# Reading a nanobody interface on very short patch repair endonuclease

The surface this nanobody covers on very short patch repair endonuclease, a bacterial DNA repair enzyme, is built from beta strands flanked by helices and loops. It mixes aromatic and aliphatic side chains with charged ones and exposed backbone.

Target sequence: MRSSESRSRNMQAVRGKNTKPELVVRKAAHSLGLRFRLHRSDLLGRPDLTFPKWQTVLFVNGCFWHQHANCARSKLPKGNKEFWSTKLTRNVERDRRNYRLLEEQGWRVVVIWECDLHRSGAIGLLEKHFIRSSI

Starting nanobody: EVQLVESGGGVVQPGGSLRLSCAASGFTFSLYFMYWYRQAAGIERELIASINKIGKTAYVDSVKGRFTISRDNSENTMYLQMNSLRAEDTGLYYCAAEDTRGATLDGDRYWGQGTLVTVSS

Predicted starting complex, target first:
């Protein structure tokens, strides 16, 4: 017996975009009272959060997959370096193109790196971008 | 060299109006997000209004309906029209320009020197 409810639940689990870093940023944004929308498929690159009031989109990027510059977490594996370099370079090029096009449409693009979340915490990073600035 | 120079501050009665200007030089003004911040004594400067490069605006609730941000790209100048001023609007007002080039995390902002607004009876 195969129930459509069981398959649907499995597919939802497989297709879920709830990564640990993304959830941390979402909770922080909510706690700060920032209004946002999730995973707008009509926006280039499908930003993790969209803040319409401030015309800002936010991406939570893994340091390895998006190749965070000068970051230990973006170091290439020793094995199969050509494969990894090609694959990750395509990601970086796509990111740059997507962010540029979003900015041309009037969106401010904010990127929060996974390592910065661990070091600085989501509350502080979001406050810097949306609420307060100390020089 | 990037420069932002605010002007138009002064002393005004409650209920009065002021218009602040921020003259910019040293960068391609039309390509930048522009902001107004204010700093009351004893607190960090706070964001009050923004205007993106295609002219869309945003405001914090405490100023919405009273303040209007605008920009004139041909004069490289941003404005803040402040109406119905209240004592709590007293503070140092800064303009800022954001250099986000391709969504960098640097999000560096250039700042002006500030112009003082005092609302008192």
């Amino acid at each position: 017996m195969r129930s459509s409810e069981s398959r649907s639940r499995n597919m939802q689990a497989v297709r879920g975009k709830n990564t640990k870093p993304e959830l941390v940023v979402r909770k922080a944004a909510h706690s700060l009272g920032l209004r946002f929308r999730l995973h707008r498929s009509d926006l280039l690159g499908r930003p993790d959060l969209t803040f319409p009031k401030w015309q800002t989109v936010l991406f939570v990027n893994g340091c390895f997959w998006h190749q965070h510059a000068n970051c230990a977490r973006s170091k290439l594996p020793k094995g199969n370096k050509e494969f990894w370099s090609t694959k990750l370079t395509r990601n970086v090029e796509r990111d740059r193109r997507n962010y540029r096009l979003l900015e041309e449409q009037g969106w401010r693009v904010v990127v929060i790196w996974e390592c910065d979340l661990h070091r600085s915490g989501a509350i502080g990073l979001l406050e810097k971008h949306f609420i307060r600035s100390s020089i | 060299e990037v420069q932002l120079v605010e002007s138009g501050g002064g002393v005004v009665q409650p209920g009065g109006s002021l218009r602040l200007s921020c003259a910019a030089s040293g960068f391609t003004f039309s390509l930048y997000f522009m902001y107004w911040y204010r700093q009351a004594a004893g607190i960090e400067r706070e964001l009050i209004a923004s205007i993106n490069k295609i002219g869309k605006t945003a405001y914090v609730d405490s100023v919405k309906g009273r303040f209007t941000i605008s920009r004139d790209n041909s004069e490289n100048t941003m404005y803040l029209q402040m109406n119905s001023l209240r004592a709590e609007d007293t503070g140092l007002y800064y303009c800022a320009a954001e250099d986000t080039r391709g969504a960098t995390l640097d999000g560096d902002r250039y700042w002006g020197q500030g112009t003082l607004v005092t609302v008192s009876s």

Numbering runs sequentially along each chain, without an antibody numbering scheme. All structures and outcomes are computed rather than measured, with a model scoring each interface.

At the start, the nanobody's CDR2 and nearby framework gather around target K53 and W54, while CDR1 lies against target W107 and R108. CDR3 reaches target R108, V109 and V111, along with the helix carrying Y99 and E103. Each mutant is made from the current lead and compared with it, beginning with the starting nanobody.

## CDR3 and CDR1 along the target strand

What happens when L105W puts a large aromatic side chain in CDR3?

Result: L105W scores about the same as the current lead. Binder L105 rests against target V111, whereas the tryptophan lies against target L125 and H129. One patch of packing seems to be traded for another of similar value, and the lead keeps its leucine.

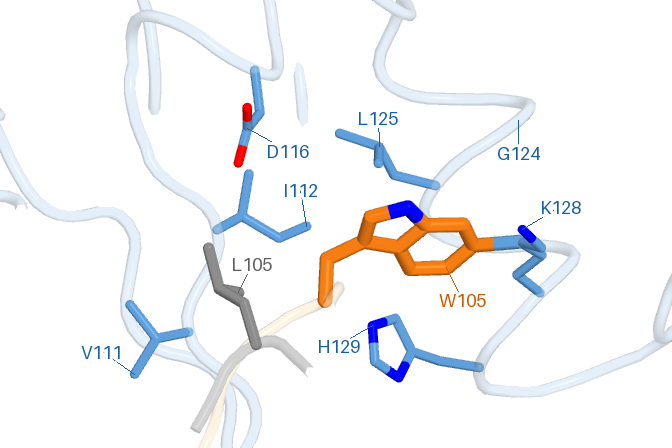
L105W, with the old side chain in gray, the new one in orange and target residues including V111, L125 and H129 in blue. These views use one predicted model apiece and draw its polar contacts as dashes; a bond that most other predictions lack is treated as absent in the text.

How does a negative charge fare at the same position, in L105D?

Result: L105D is predicted to bind worse and is set aside. Leucine meets target V111, but the aspartate mutant cannot be placed on the target with confidence. A plausible reason is that a carboxylate gives up water and gets little back beside a hydrocarbon side chain.

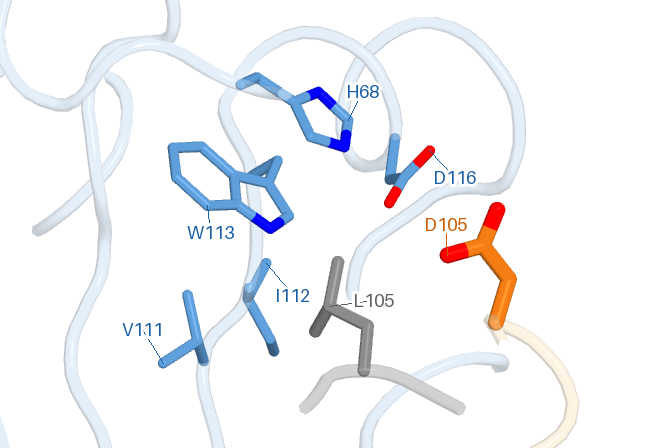
L105D laid onto the earlier design's pose, near target V111, W113 and D116.

What does F33L, which swaps a ring for a branched chain in CDR1, do?

Result: F33L scores far below the current lead and is dropped. Binder F33 sits against target W107 and R108, and with leucine the model finds no reliable arrangement. Both residues are hydrophobic, so the difference probably lies in the broad, flat face that a ring can offer an arginine.

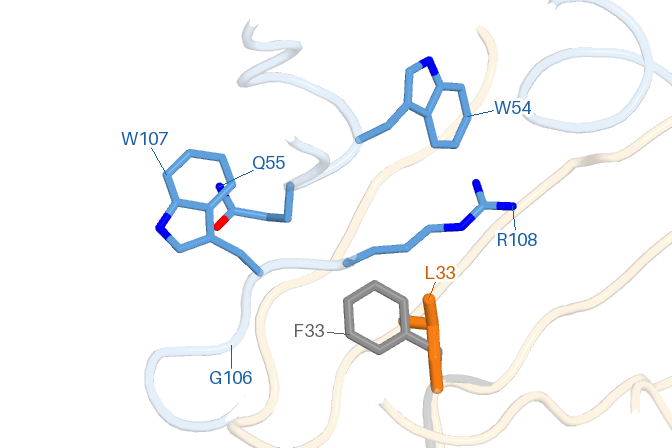
F33L overlaid on the earlier design's pose, with target Q55, W107 and R108.

How does CDR3 respond when G102N adds a polar side chain?

Result: G102N is about level with the current lead by the score. The backbone of binder G102 hydrogen-bonds to target E103, while asparagine makes no consistent contact with the target. The contacts do not explain why that loss goes unpenalized. Glycine stays.

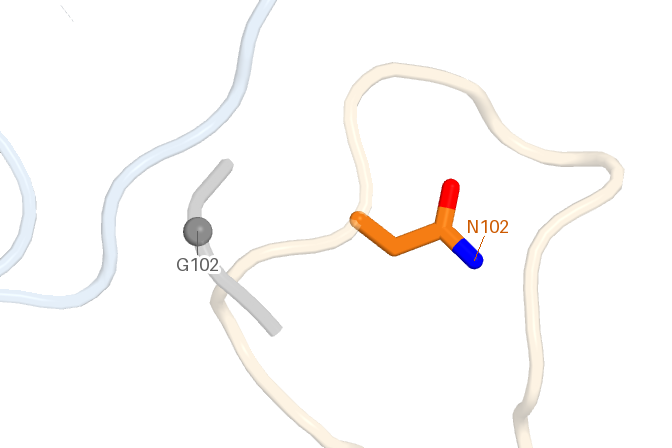
G102N, with the old binder laid onto the new pose and no target residue close enough to draw.

What about L105Y, which brings a ring with a polar tip to CDR3?

Result: L105Y performs much like the current lead in silico. Leucine's contact with target V111 gives way to a light brush against target E103 and V109, and binder framework residue E44 gains contact with target S134. These changes may offset each other, and the substitution is not kept.

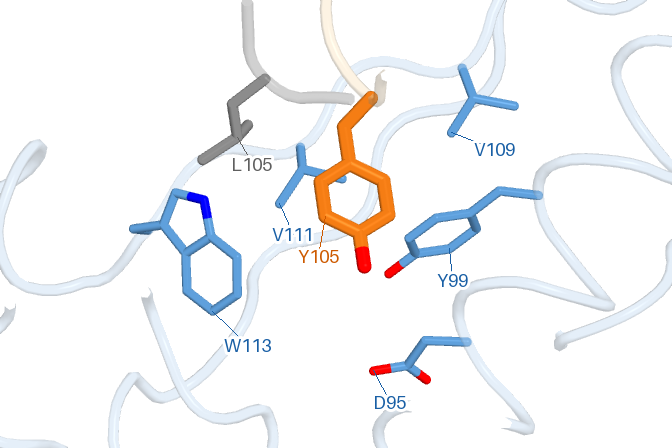
L105Y, with the old binder laid onto the new pose, near target Y99, V109 and V111.

## Around target W54 and W107

What follows when A58Y enlarges a small CDR2 residue?

Result: A58Y underperforms the current lead in silico, so alanine remains. Binder A58 nestles against target W54, and the tyrosine mutant has no dependable pose. Binder L47, S50 and V60 also surround that tryptophan, which suggests there is room for a methyl group but little for a ring.

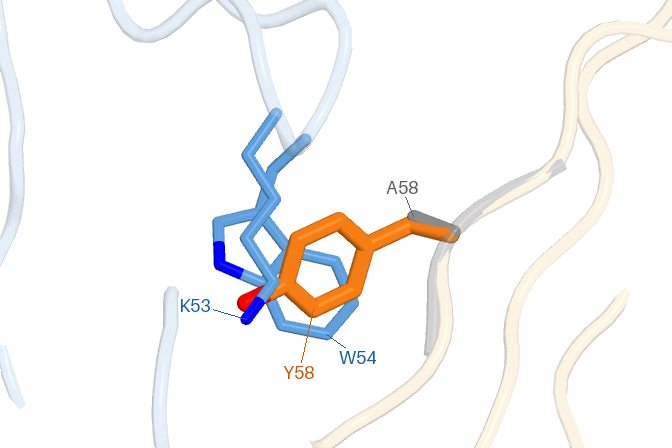
A58Y placed on the earlier design's pose, beside target K53 and W54.

What does adding a hydroxyl to the CDR1 ring, through F33Y, change?

Result: F33Y is predicted to bind about as well as the current lead. Where phenylalanine lies against target W107 and R108, tyrosine keeps the R108 packing and hydrogen-bonds to the backbone of both. Such bonds replace ones made with water, which may be why they bring no net gain. The lead is unchanged.

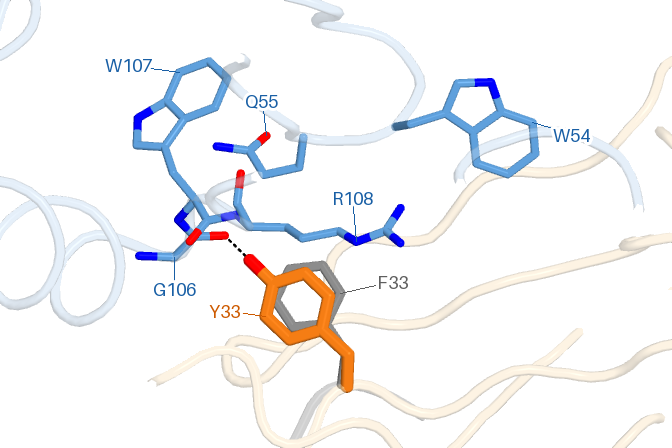
F33Y among target residues including G106, W107 and R108.

## CDR3 around target E103 and R108

How does the extra bulk of A103V sit in CDR3?

Result: A103V scores on a par with the current lead and is not adopted. Binder A103 touches target Y99 and V109, and its backbone hydrogen-bonds to target E103. Valine contacts target V111 instead, apparently exchanging one adequate fit for another.

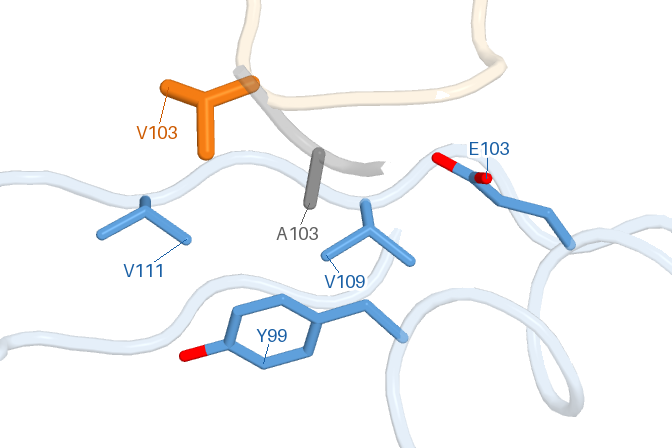
A103V with target Y99, E103, V109 and V111.

What is the effect of reversing a CDR3 charge with R109E?

Result: R109E is far inferior by the score, and arginine is retained. Binder R109 sits close to target R108, two positive charges that should repel, yet the glutamate mutant yields no trustworthy pose. That contact does not explain the outcome. One possibility is that another acid disturbs a loop that already carries binder E98, D106 and D108.

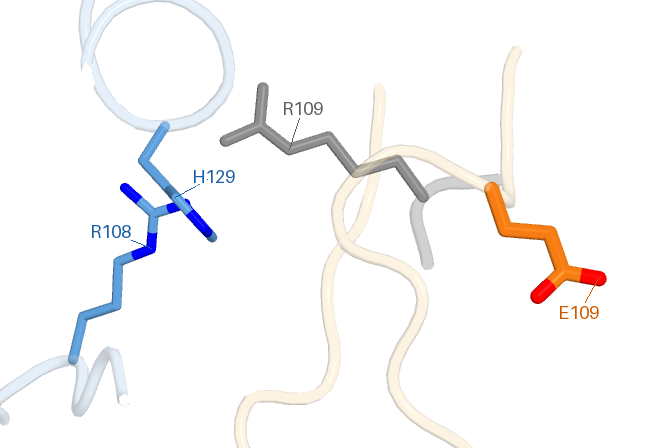
R109E laid onto the earlier design's pose, with target R108 and H129.

What happens when G102I puts a branched hydrophobic residue in place of the CDR3 glycine?

Result: G102I roughly ties with the current lead in silico. The backbone hydrogen bond to target E103 disappears, and isoleucine finds no lasting partner. As with asparagine, the starting design appears able to do without this bond. Glycine again stays.

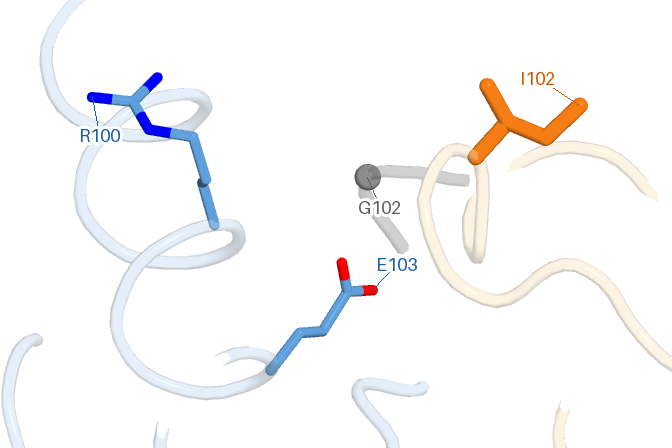
G102I near target R100 and E103.

How does E98W, replacing a CDR3 acid with an aromatic residue, fare?

Result: E98W is predicted to bind worse and is not carried forward. Binder E98 forms a salt bridge with target R108, while the mutant's position on the target is uncertain. Tryptophan can stack against arginine, but here it seems a poor substitute for an opposite charge.

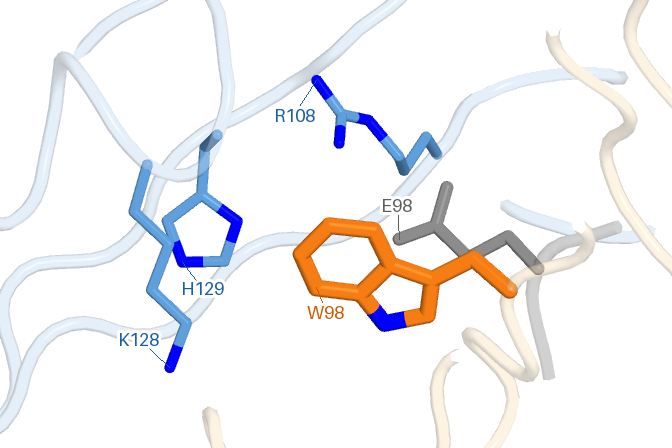
E98W with target R108, K128 and H129.

## CDR1 and CDR2 facing target Q55 and R108

What does F33W, with its two fused rings, do in CDR1?

Result: F33W scores far above the current lead and takes its place. Phenylalanine contacts target W107 and R108, whereas tryptophan spans target Q55 and R108. The binder's framework gains contacts too, with E44 meeting target R132 and S134, and L47 meeting target F130.

The larger face may suit the flat amide of glutamine and the flat guanidinium of arginine, and the distant gains suggest that the nanobody settles a little differently as a whole. This reading fits tyrosine, whose ring is the size of phenylalanine's, and leucine, which has no ring.

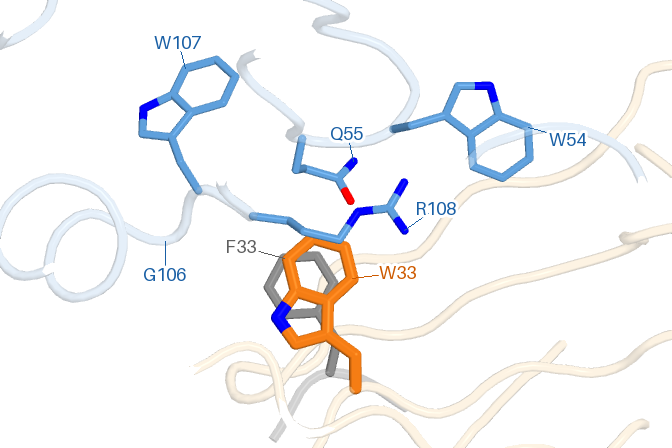
F33W among target residues including Q55, W107 and R108.

What happens when Y35Q exchanges a nearby CDR1 ring for an amide?

Result: Y35Q underperforms the current lead, now carrying W33, by a wide margin in silico. Binder Y35 hydrogen-bonds to target R108, which glutamine only grazes. Binder S50 also loses contact with target W54, binder A103 leaves target Y99, and binder T104 loses its backbone pairing with target V109. Glutamine can make hydrogen bonds, but it probably lacks the reach and rigidity needed here, so tyrosine stays.

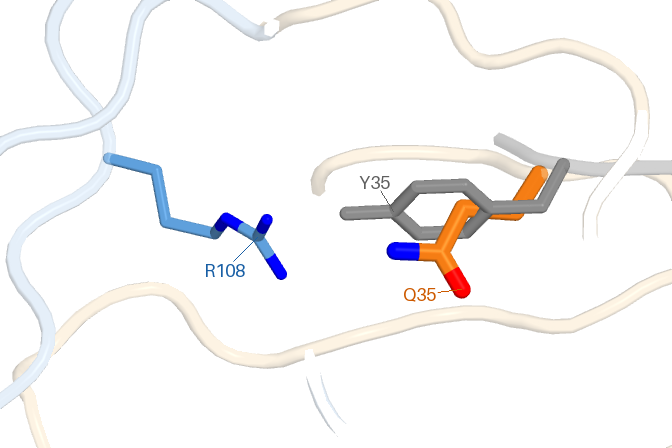
Y35Q beside target R108.

How does N52Q, which lengthens a CDR2 amide by one carbon, turn out?

Result: N52Q is predicted to bind far worse and is dropped. In the current lead, binder N52 makes only glancing contact with target Q55 and G106, and the mutant cannot be positioned reliably. Such light contacts do not account for so large an effect. Asparagine may help shape CDR2, or occupy a space too tight for glutamine.

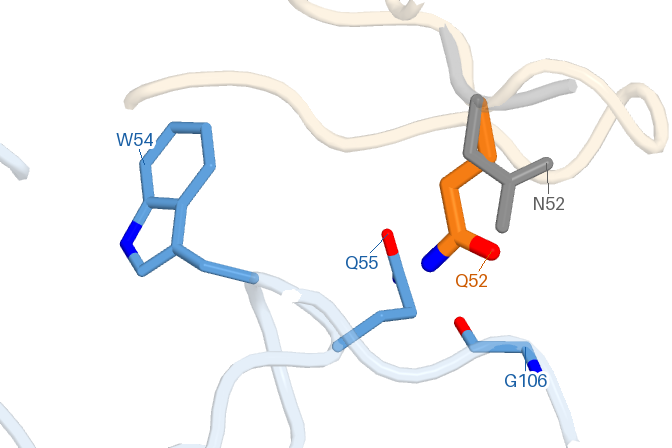
N52Q overlaid on the earlier design's pose, near target W54, Q55 and G106.

## CDR3 between target E103 and W113

What comes of shortening the CDR3 leucine with L105V?

Result: L105V outperforms the current lead in silico and is carried forward alongside F33W. In the W33 design, binder L105 only skims target H129. Valine sits against target W113, and its backbone hydrogen-bonds to target H129.

A compact hydrophobic residue may let the loop lie closer to the target, without the charge that aspartate brings. The aromatic residues and aspartate are tested in the F33 background, however, so they are not direct comparisons with valine.

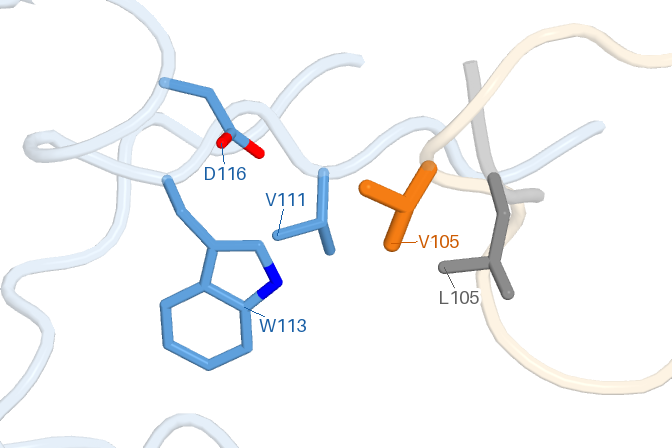
L105V with target V111, W113 and D116.

What does valine do a little earlier in the loop, in G102V?

Result: G102V scores far below the current lead, which keeps its glycine. The backbone hydrogen bond to target E103 gives way to a faint touch. Packing is also lost between binder L47 and target I131, binder A58 and target K53, and binder T100 and target R108.

Branching alone cannot be the reason, since the starting design tolerates isoleucine here, as well as asparagine. With binder W33 and V105 in place, the loop may depend more on glycine's small size or backbone freedom.

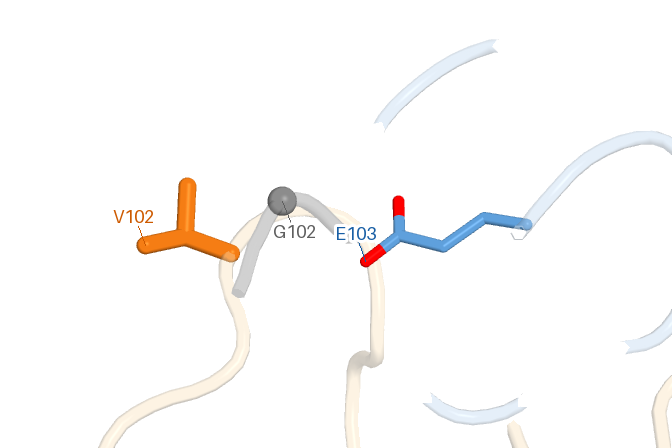
G102V beside target E103.

## The side chains surrounding target R108

How does W33H, a smaller and more polar ring in CDR1, compare?

Result: W33H is far inferior to the current lead by the score. Binder W33 lies across target Q55 and R108, while histidine leaves the model without a convincing complex. Together with the other substitutions here, this suggests that the breadth of the ring matters as well as its aromatic character. Tryptophan stays.

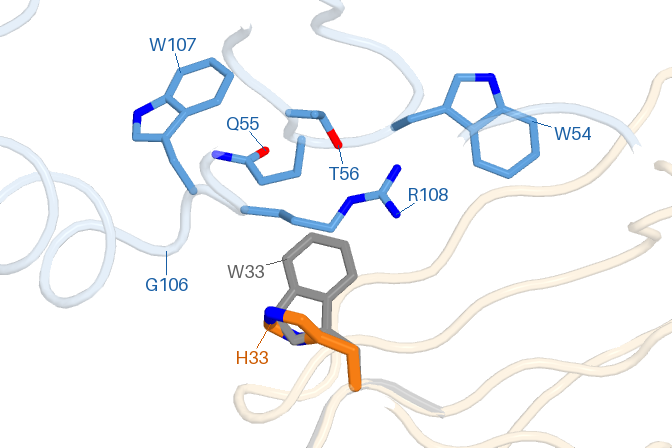
W33H laid onto the earlier design's pose, with target Q55, W107 and R108.

What happens when E98D keeps the CDR3 charge on a shorter side chain?

Result: E98D is predicted to bind far worse, and glutamate is kept. Binder E98 pairs with target R108 in a salt bridge, but no well-defined pose emerges with aspartate. Read alongside E98W, this implies that the position needs both a negative charge and the length to deliver it.

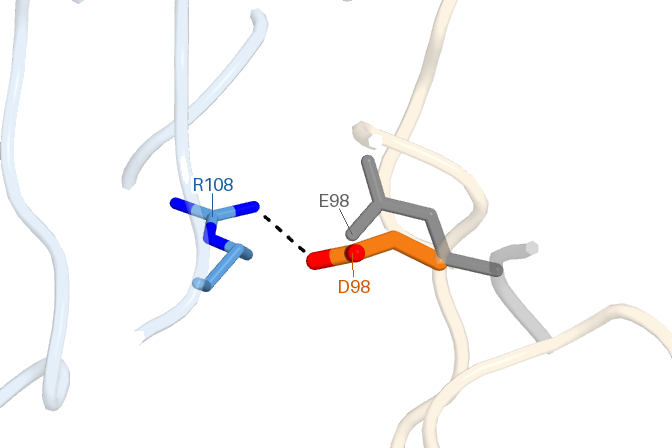
E98D beside target R108.

## The interface as a whole

The best design in the series carries F33W and L105V. It scores far above the starting nanobody, and its interface is predicted with confidence.

Final sequence: EVQLVESGGGVVQPGGSLRLSCAASGFTFSLYWMYWYRQAAGIERELIASINKIGKTAYVDSVKGRFTISRDNSENTMYLQMNSLRAEDTGLYYCAAEDTRGATVDGDRYWGQGTLVTVSS

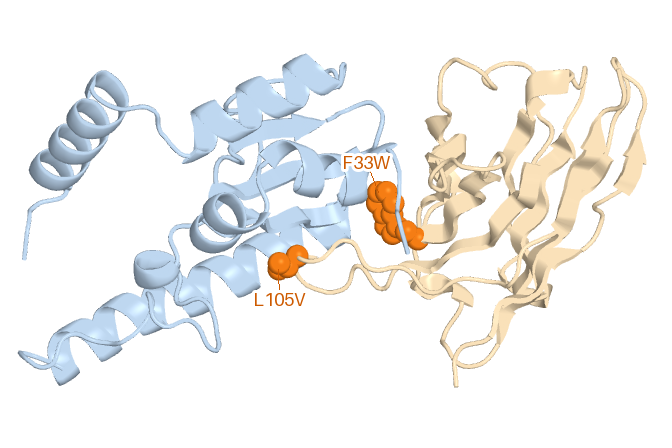
The whole final complex, with the target in pale blue, the binder in pale orange and the side chains of binder W33 and V105 as orange spheres.

The predictions favor a binder that surrounds target R108, with a broad aromatic residue at binder position 33, a hydrogen-bonding tyrosine at 35 and a glutamate at 98. In CDR3 they favor a compact hydrophobic residue at 105 against target W113 and, in that setting, glycine at 102. Between these, binder T104 pairs its backbone with target V109 and V111, though no mutant tests it.

Around target W54, the modelled interface uses a small alanine at binder position 58 together with L47, S50 and V60. Binder D61 forms a salt bridge with target K53, and binder R45 and L47 make backbone hydrogen bonds with the target's tail. Of this group, only position 58 is probed by substitution.

The predictions argue against leucine or histidine at binder position 33, aspartate at 105, a bulky ring at 58, and glutamine at 35. They also favor keeping binder N52, E98 and R109, where a seemingly conservative change in length or an obvious-looking charge reversal scores far lower.